Replacing residues in a nanobody against a DUF2283 protein

The target was a bacterial DUF2283 domain-containing protein.

Target sequence: MKVKYFAETDTLLIEFRDAPVAETRDLDENTVLDLDAQGNICSITVEHASTRTGSPEFSYEQIAA

Starting nanobody, numbered sequentially along the chain: QWQLVESGGGLVQAGGSLRLSCTASGRLSSILFVGWYRQTAGNEREWVAYIFSGGRILYADSVKGRFTISRDNAKNTVYLQMNSLKPEDTAVYYCAALPLYGSSSGRLVVEYSWGQGTPVTVSS

Structure prediction before any mutation:
């Protein structure tokens, strides 16, 4: 799992796997889901990601299980 | 830090029902999604159901109409109601969660966590 943050667009990209995307769905106005042909999550894109911190400054920390 | 505990697995006859629970112990400010997965011997984990923030739900075709995912935010628990069980549903069932939350330092934490699994056996 890779996490990327694009400060210019305030976009968080969470990549679960590098596979061909078969379907893209809008989960809500700020969240896009990419699925492969079997329905596995390929990636999730979160717009306006900094609003989830409640802070004017944004950075991220990834904690793996 | 984040811990997910599955429960509710067991032995059931074909046509029966079980309800699995996935309880988070830890800090939750928001959850992007919770997913149920299952794994049979010698195979990769396969997704079963997702429930996303905002309430959007997805089911794998193999369980659509038989399984229902739901959540109780007050208990930090997600349920998987499994009806009309078949022997091919025999697997170890795992929950996984992707919370996004702000830390005390103002950082957005992305934490992907798995439970230890709960075995389900469906006998014919």
């Amino acid at each position: 799992m890779k996490v990327k943050y694009f400060a210019e667009t305030d976009t968080l990209l969470i990549e679960f796997r590098d596979a061909p995307v078969a379907e893209t769905r809008d989960l809500d106005e700020n969240t896009v889901l990419d699925l492969d042909a079997q329905g596995n999550i390929c990636s999730i894109t979160v717009e306006h990601a900094s609003t989830r911190t409640g802070s004017p400054e944004f950075s991220y920390e990834q904690i793996a299980a | 830090q984040w811990q997910l505990v599955e429960s509710g697995g067991g032995l059931v006859q074909a046509g029966g029902s079980l309800r699995l629970s996935c309880t988070a112990s830890g800090r939750l400010s928001s959850i992007l999604f919770v997913g149920w997965y299952r794994q049979t011997a010698g195979n990769e984990r396969e997704w079963v159901a997702y429930i996303f923030s905002g309430g959007r739900i997805l089911y794998a075709d193999s369980v659509k109409g038989r399984f229902t995912i739901s959540r109780d935010n007050a208990k930090n628990t997600v349920y998987l109601q499994m009806n009309s069980l078949k022997p091919e549903d025999t697997a170890v069932y795992y929950c996984a969660a992707l919370p996004l939350y702000g830390s005390s330092s103002g950082r957005l934490v992305v934490e992907y966590s798995w439970g230890q699994g709960t075995p389900v056996t469906v006998s014919s």

All structures and effects on binding below were computed, not measured, and reflect how a prediction model judged the interface.

The first step introduced Y50L/S53N/R107Y into the nanobody. In CDR2, Y50 had hydrogen-bonded to the backbone of target G39 and rested against I41, while S53 grazed target D28 and R52. In CDR3, R107 had lain against target S59. The combination was predicted to weaken binding. The variant could not be placed reliably on the target, so its contacts were unknown. Leucine lacks the tyrosine hydroxyl, making a lost hydrogen bond one possible cause.

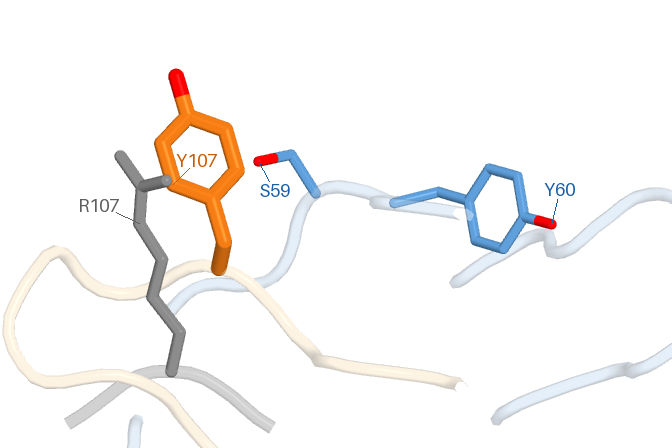
R107Y beside target S59 and Y60, with the old side chain in gray, the new one in orange and the target residues in blue. The close-ups each come from a single predicted structure, whose polar contacts are dashed; the description keeps to bonds found in a majority of the models.

Step 2 tried Y50M/G102D/R107Q on the starting design, which remained the reference, meaning the best design so far. It revisited Y50 and R107 and added G102, a CDR3 residue at the edge of target R52 and T53. Predicted affinity fell, and no dependable binding arrangement emerged. Both steps had replaced Y50 and R107, so the loss of either could have been responsible.

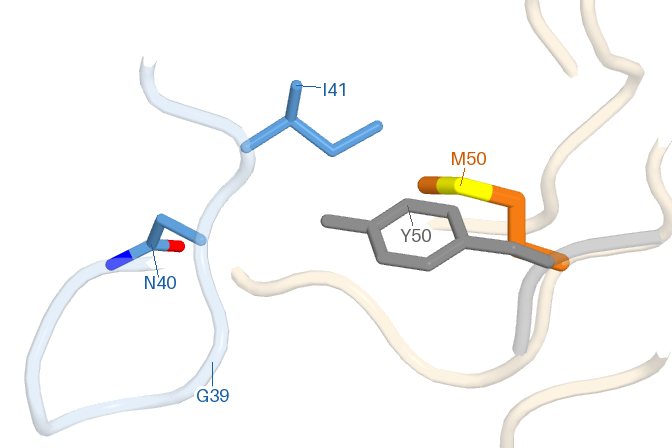
Y50M overlaid on the reference pose, near target G39, N40 and I41.

Step 3 changed CDR3 with L100Q/Y101D/Y112V. L100 had packed against target L12 and R52, and Y112 against target M1 and F16, whereas Y101 had no consistent partner. These replacements were predicted to be severely damaging. The complex was too uncertain to inspect, but a polar glutamine and a short valine plausibly covered those largely nonpolar surfaces poorly.

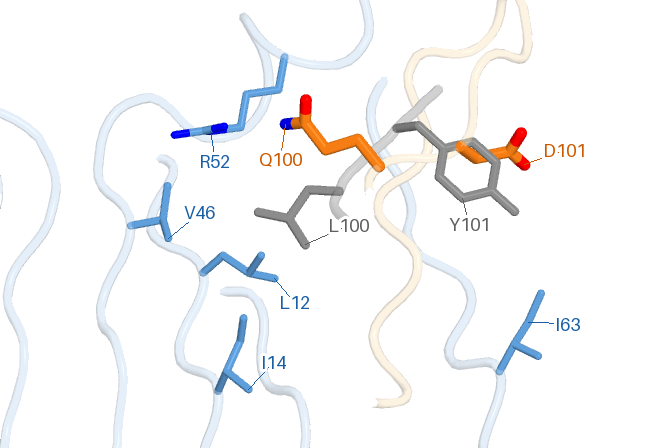
L100Q/Y101D overlaid on the reference pose, with target L12, I14, V46, R52 and I63.

Step 4 made the single replacement F33Y in CDR1, where the phenylalanine sat on a hydrophobic patch of target F16, I41 and I44. It was predicted to be neutral, and the reference was unchanged. Tyrosine met the same patch, presumably because it retained the ring, although binder L32 lost its contact with target I44, and binder V109 and V110 lost theirs with target I63.

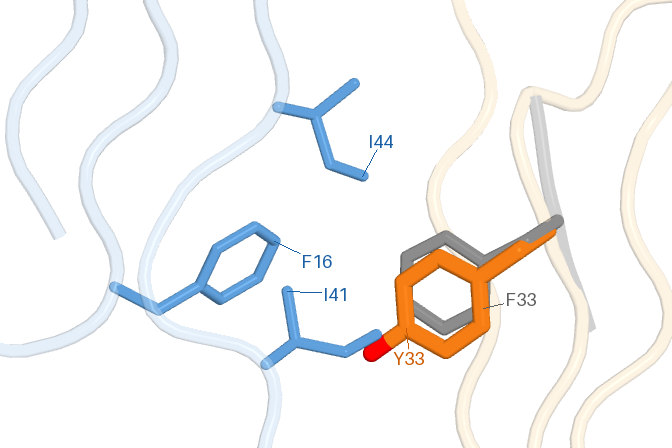
F33Y with target F16, I41 and I44.

In step 5, G102Y/R107Q/V109W altered the CDR3 residues next to target R52 and T53, S59, and I63, respectively. The variant was predicted to bind more weakly. Its position on the target was unresolved, so crowding by the two large aromatic side chains was only a guess.

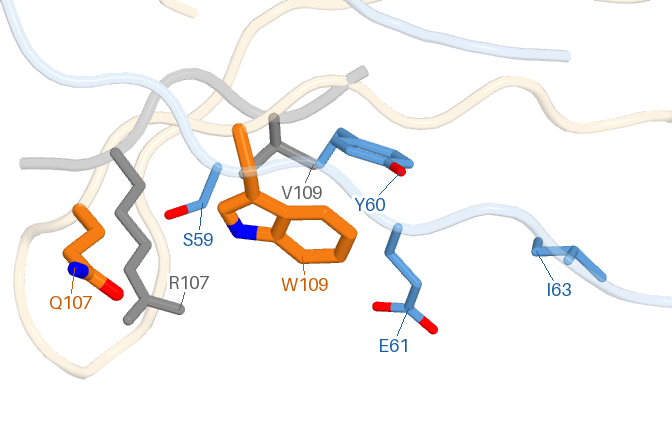
R107Q/V109W with target S59, Y60, E61 and I63.

Step 6 combined F33H/L58H/G106K. F33 had occupied the hydrophobic patch, L58 in CDR2 had brushed target R25, L33 and L35, and G106 in CDR3 had skimmed target T53, S55 and E57. Predicted affinity fell sharply, leaving no trustworthy model of the complex. The more polar histidine may have suited the patch poorly, or the loop may have needed its glycine.

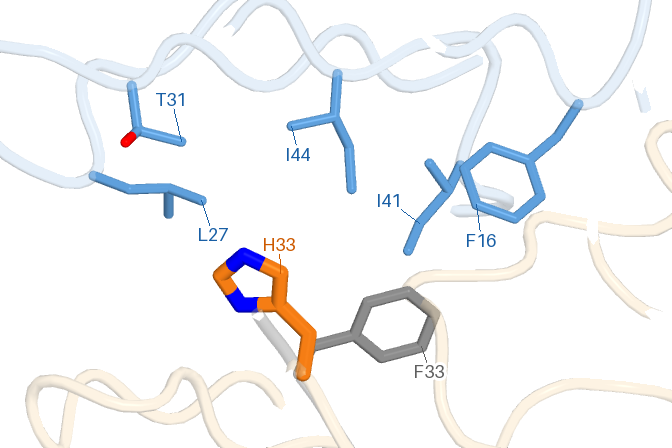
F33H overlaid on the reference pose, among target F16, L27, T31, I41 and I44.

Step 7 was F52I/L58D/G102V. The CDR2 ring of F52 had covered target L27, L33 and I41, while L58 and G102 made only marginal contacts. The set was predicted to be deleterious. New contacts could not be assigned, but shrinking the ring and putting a charge near target leucines could each have disfavored hydrophobic packing.

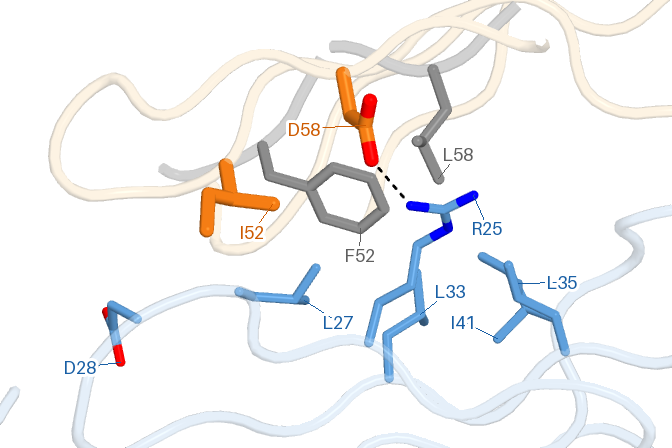
F52I/L58D with target R25, L27, L33, L35 and I41.

Step 8, Y50R/L100T/G106Y, replaced the tyrosine on target G39 and I41, the leucine on target L12 and R52, and the glycine near target S55. It was predicted to weaken binding greatly, and the binding geometry was uncertain. As in earlier steps, removing Y50 or L100 may have cost useful packing, though neither was changed alone.

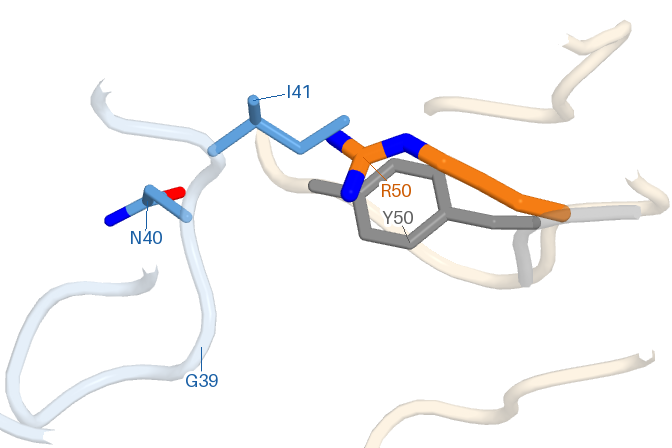
Y50R overlaid on the reference pose, near target G39, N40 and I41.

Step 9 introduced L32I/G102R/L108S. L32 in CDR1 had touched target I44, and G102 had only grazed target R52 and T53. L108 in CDR3 had packed against target T53 and F58 while pairing its backbone with S59 and E61. Predicted affinity rose, and this variant became the reference.

I32 kept the contact with target I44. R102 reached target T53 and S55 and hydrogen-bonded to the backbone of G54. S108 stayed against target T53 and F58, added hydrogen bonds to T53 and the S55 backbone, and now paired with E57 and S59. Nearby, binder G106 gained a backbone hydrogen bond to target S55, and binder L100 reached target T53 and F58, although some contacts with target S59 and I63 disappeared. The new polar network was a likely source of the gain, but no single replacement could be credited.

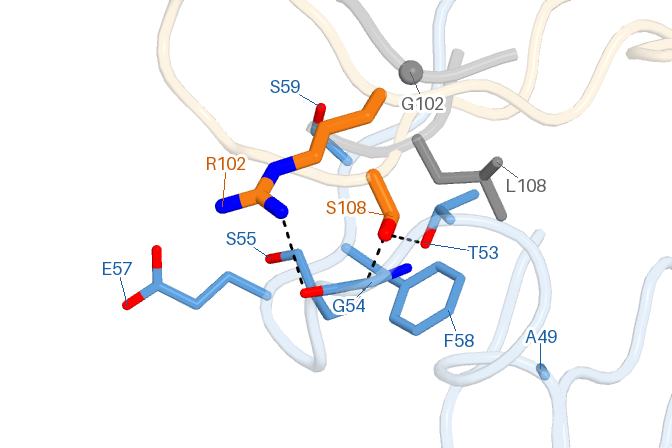
G102R/L108S with target T53, G54, S55, E57, F58 and S59.

Step 10 tested R56T in CDR2, where arginine had hydrogen-bonded to the backbone of target D26 and leaned on L27. The replacement was predicted to be advantageous and was carried into the reference. Threonine kept the L27 contact without the hydrogen bond, while binder L100 and R107 lost contact with target F58 and E57, respectively. The contacts did not explain the improvement.

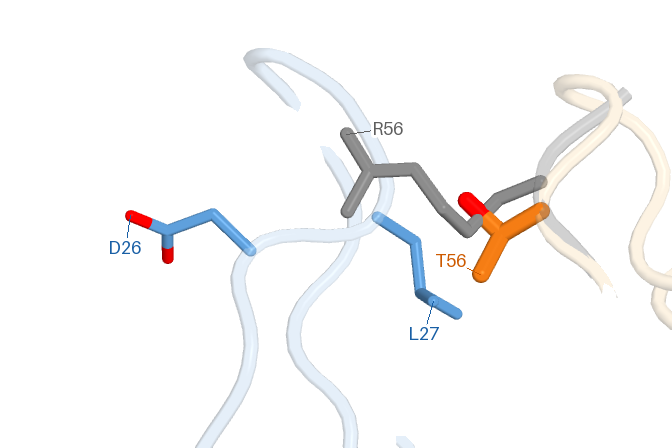
R56T beside target D26 and L27.

Step 11 applied F33Y to this newer reference, in which F33 still lay on target F16, I41 and I44. This time it was predicted to be strongly deleterious, and the nanobody had no reliable placement. The contrast with step 4 suggested that tolerance of the added hydroxyl depended on the rest of the sequence.

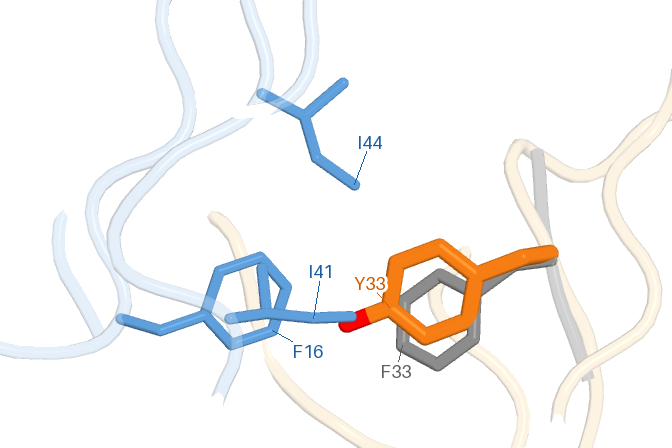
F33Y overlaid on the reference pose, with target F16, I41 and I44.

Step 12 made L98F/Y101R/R107S in CDR3. L98 had nestled against target M1, I14 and F16, whereas Y101 lightly touched target T53 and R107 skirted target S55 and E57 to S59. The variant was predicted to bind much more weakly. No clear structure showed why, though phenylalanine may have been too bulky for the space that leucine filled.

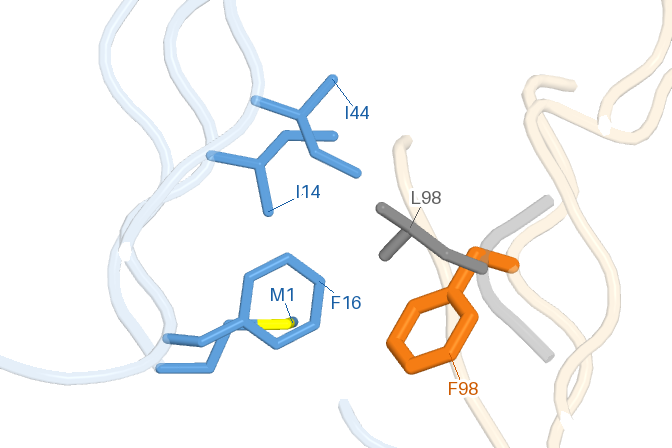
L98F among target M1, I14, F16 and I44.

Step 13, F52W/L98I/S108L, enlarged the ring on target L27, L33 and I41, reshaped the leucine on target M1, I14 and F16, and reverted the serine bonded to target T53 and S55. Predicted affinity dropped steeply, and the contacts could not be determined. Leucine cannot make serine's side-chain hydrogen bonds, but a poorer fit at either hydrophobic position was also possible.

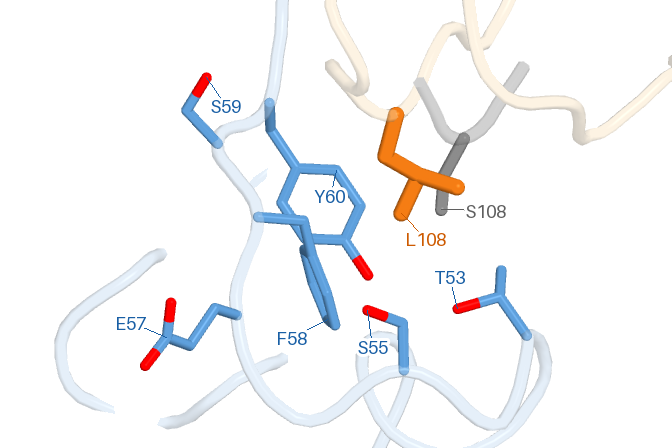
S108L with target T53, S55 and E57 to Y60.

Step 14 tried Y101N/G106L/S108V. Y101 had been at the fringe of target T53, while G106 and S108 both hydrogen-bonded to target S55. The combination was predicted to be highly damaging. N101 had no stable contact, and L106 only grazed target S55 and E57. V108 retained packing on target T53 and F58 and backbone pairing with S59, but lost the bonds to T53, S55 and E57. Binder R102 and V110 also slipped off target T53 and L12, respectively. This suggested that packing alone could not stand in for the polar network.

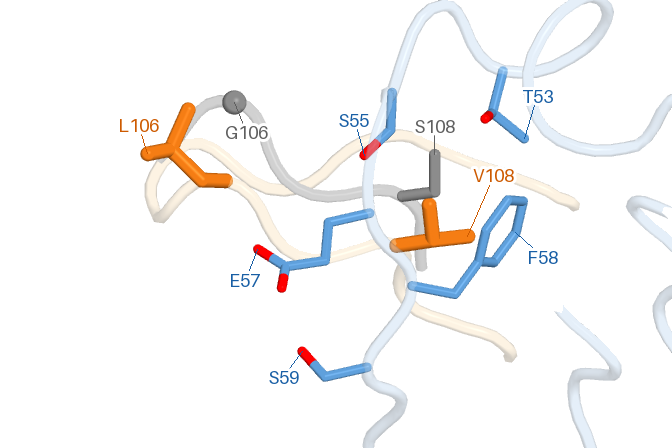
G106L/S108V with target T53, S55, E57, F58 and S59.

Step 15 changed only the glycine whose backbone bonded to target S55, through G106N. This was predicted to weaken binding substantially. Although the complex could not be modelled with confidence, the result pointed to position 106 itself, where the loop probably needed glycine's small size or its unusual range of backbone angles.

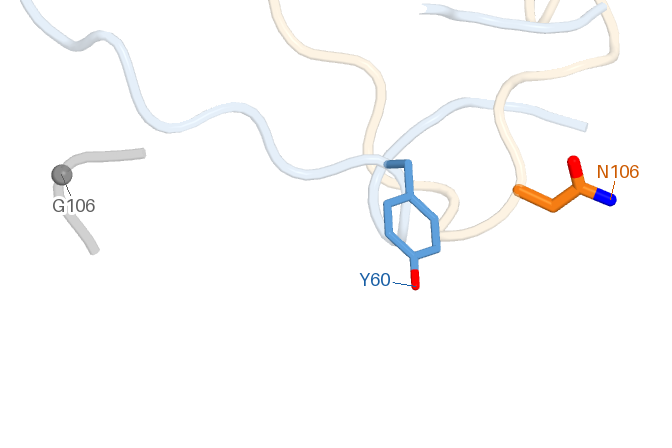
G106N overlaid on the reference pose, near target Y60.

Step 16 combined F33Y/P99G/R107S. F33 had rested on its hydrophobic patch, P99 in CDR3 had no regular target contact, and R107 had only skirted target S55 and E57 to S59. The variant was predicted to bind more tightly and became the reference. Y33 held target F16, I41 and I44, G99 made no steady contact, and S107 remained peripheral. Elsewhere, L100 regained target F58, V110 reached target Y60 and Y112 paired its backbone with target E61, while R102 left target S55. Removing the rigid proline may have let CDR3 settle differently and accommodate Y33, but P99G was never tested alone.

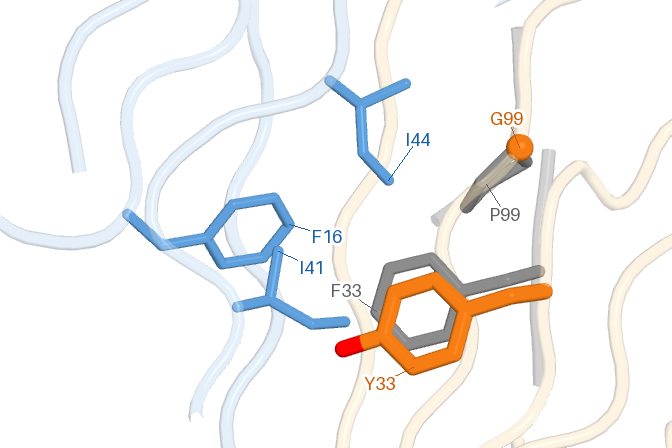
F33Y/P99G with target F16, I41 and I44.

Step 17 made L28M at a CDR1 position with no lasting target contact. It was predicted to be tolerated without benefit and was not kept. Binder Q1 gained a contact with target I63, but methionine found no consistent partner, which probably explained the lack of effect.

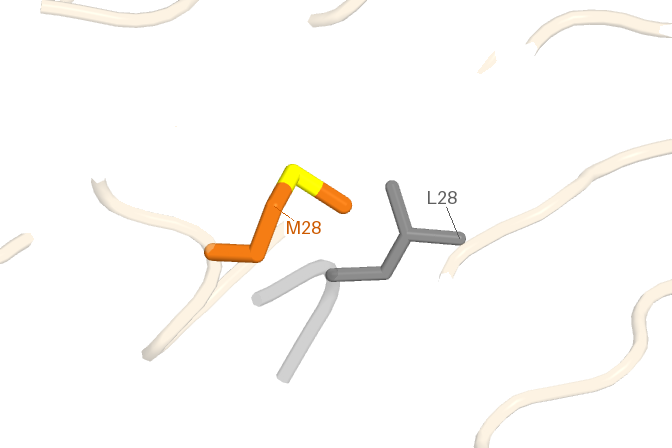
L28M with the earlier binder overlaid on the new pose and no target residue near enough to draw.

Step 18 introduced F52Y/Y101N/S113I. F52 had packed against target L27 and L33, Y101 had brushed target T53 and E61, and S113 in CDR3 had touched target I63. Predicted affinity fell markedly, with no credible pose to examine. A hydroxyl beside the target leucines or extra bulk beside I63 could have been the cause.

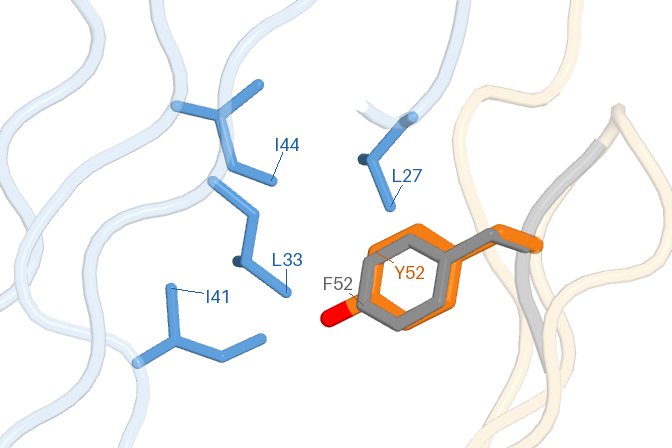
F52Y overlaid on the reference pose, with target L27, L33, I41 and I44.

The best design overall came from step 16 and carried L32I/F33Y/R56T/P99G/G102R/R107S/L108S. It was predicted to bind far more tightly than the starting nanobody, with moderate confidence in the modelled interface.

Final sequence: QWQLVESGGGLVQAGGSLRLSCTASGRLSSIIYVGWYRQTAGNEREWVAYIFSGGTILYADSVKGRFTISRDNAKNTVYLQMNSLKPEDTAVYYCAALGLYRSSSGSSVVEYSWGQGTPVTVSS

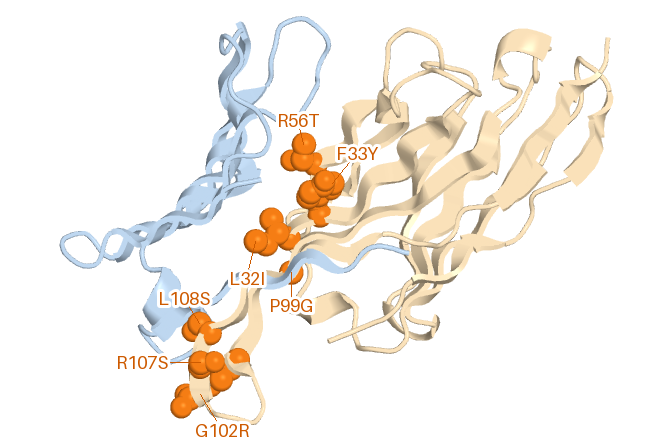
The final complex, with the target in pale blue, the binder in pale orange and the side chains that differ from the start as orange spheres.

For this target, the predictions favored a binder that covered hydrophobic surfaces and paired its CDR3 backbone with a target strand. Aromatic side chains carried much of the packing: Y33 on target F16, I41 and I44, F52 on target L27 and L33, Y112 on target M1 and F16, and Y50 on target I41, with a hydrogen bond to the G39 backbone. Leucines at binder positions 98 and 100 covered target I14 and L12, respectively. Binder S108, V110, Y112 and W114 supplied backbone hydrogen bonds along target E57 to I63.

Near target T53 to S55, the favored combination was a long polar arginine at binder position 102, glycine at 106 and a small hydrogen-bonding serine at 108. Threonine was preferred to arginine at 56, and tyrosine at 33 was favored only together with P99G/R107S. The predictions argued most directly against replacing G106. From grouped replacements, they also advised against putting a hydrophobic residue back at 108 or altering the shape or polarity of Y50, F52, L98, L100 and Y112.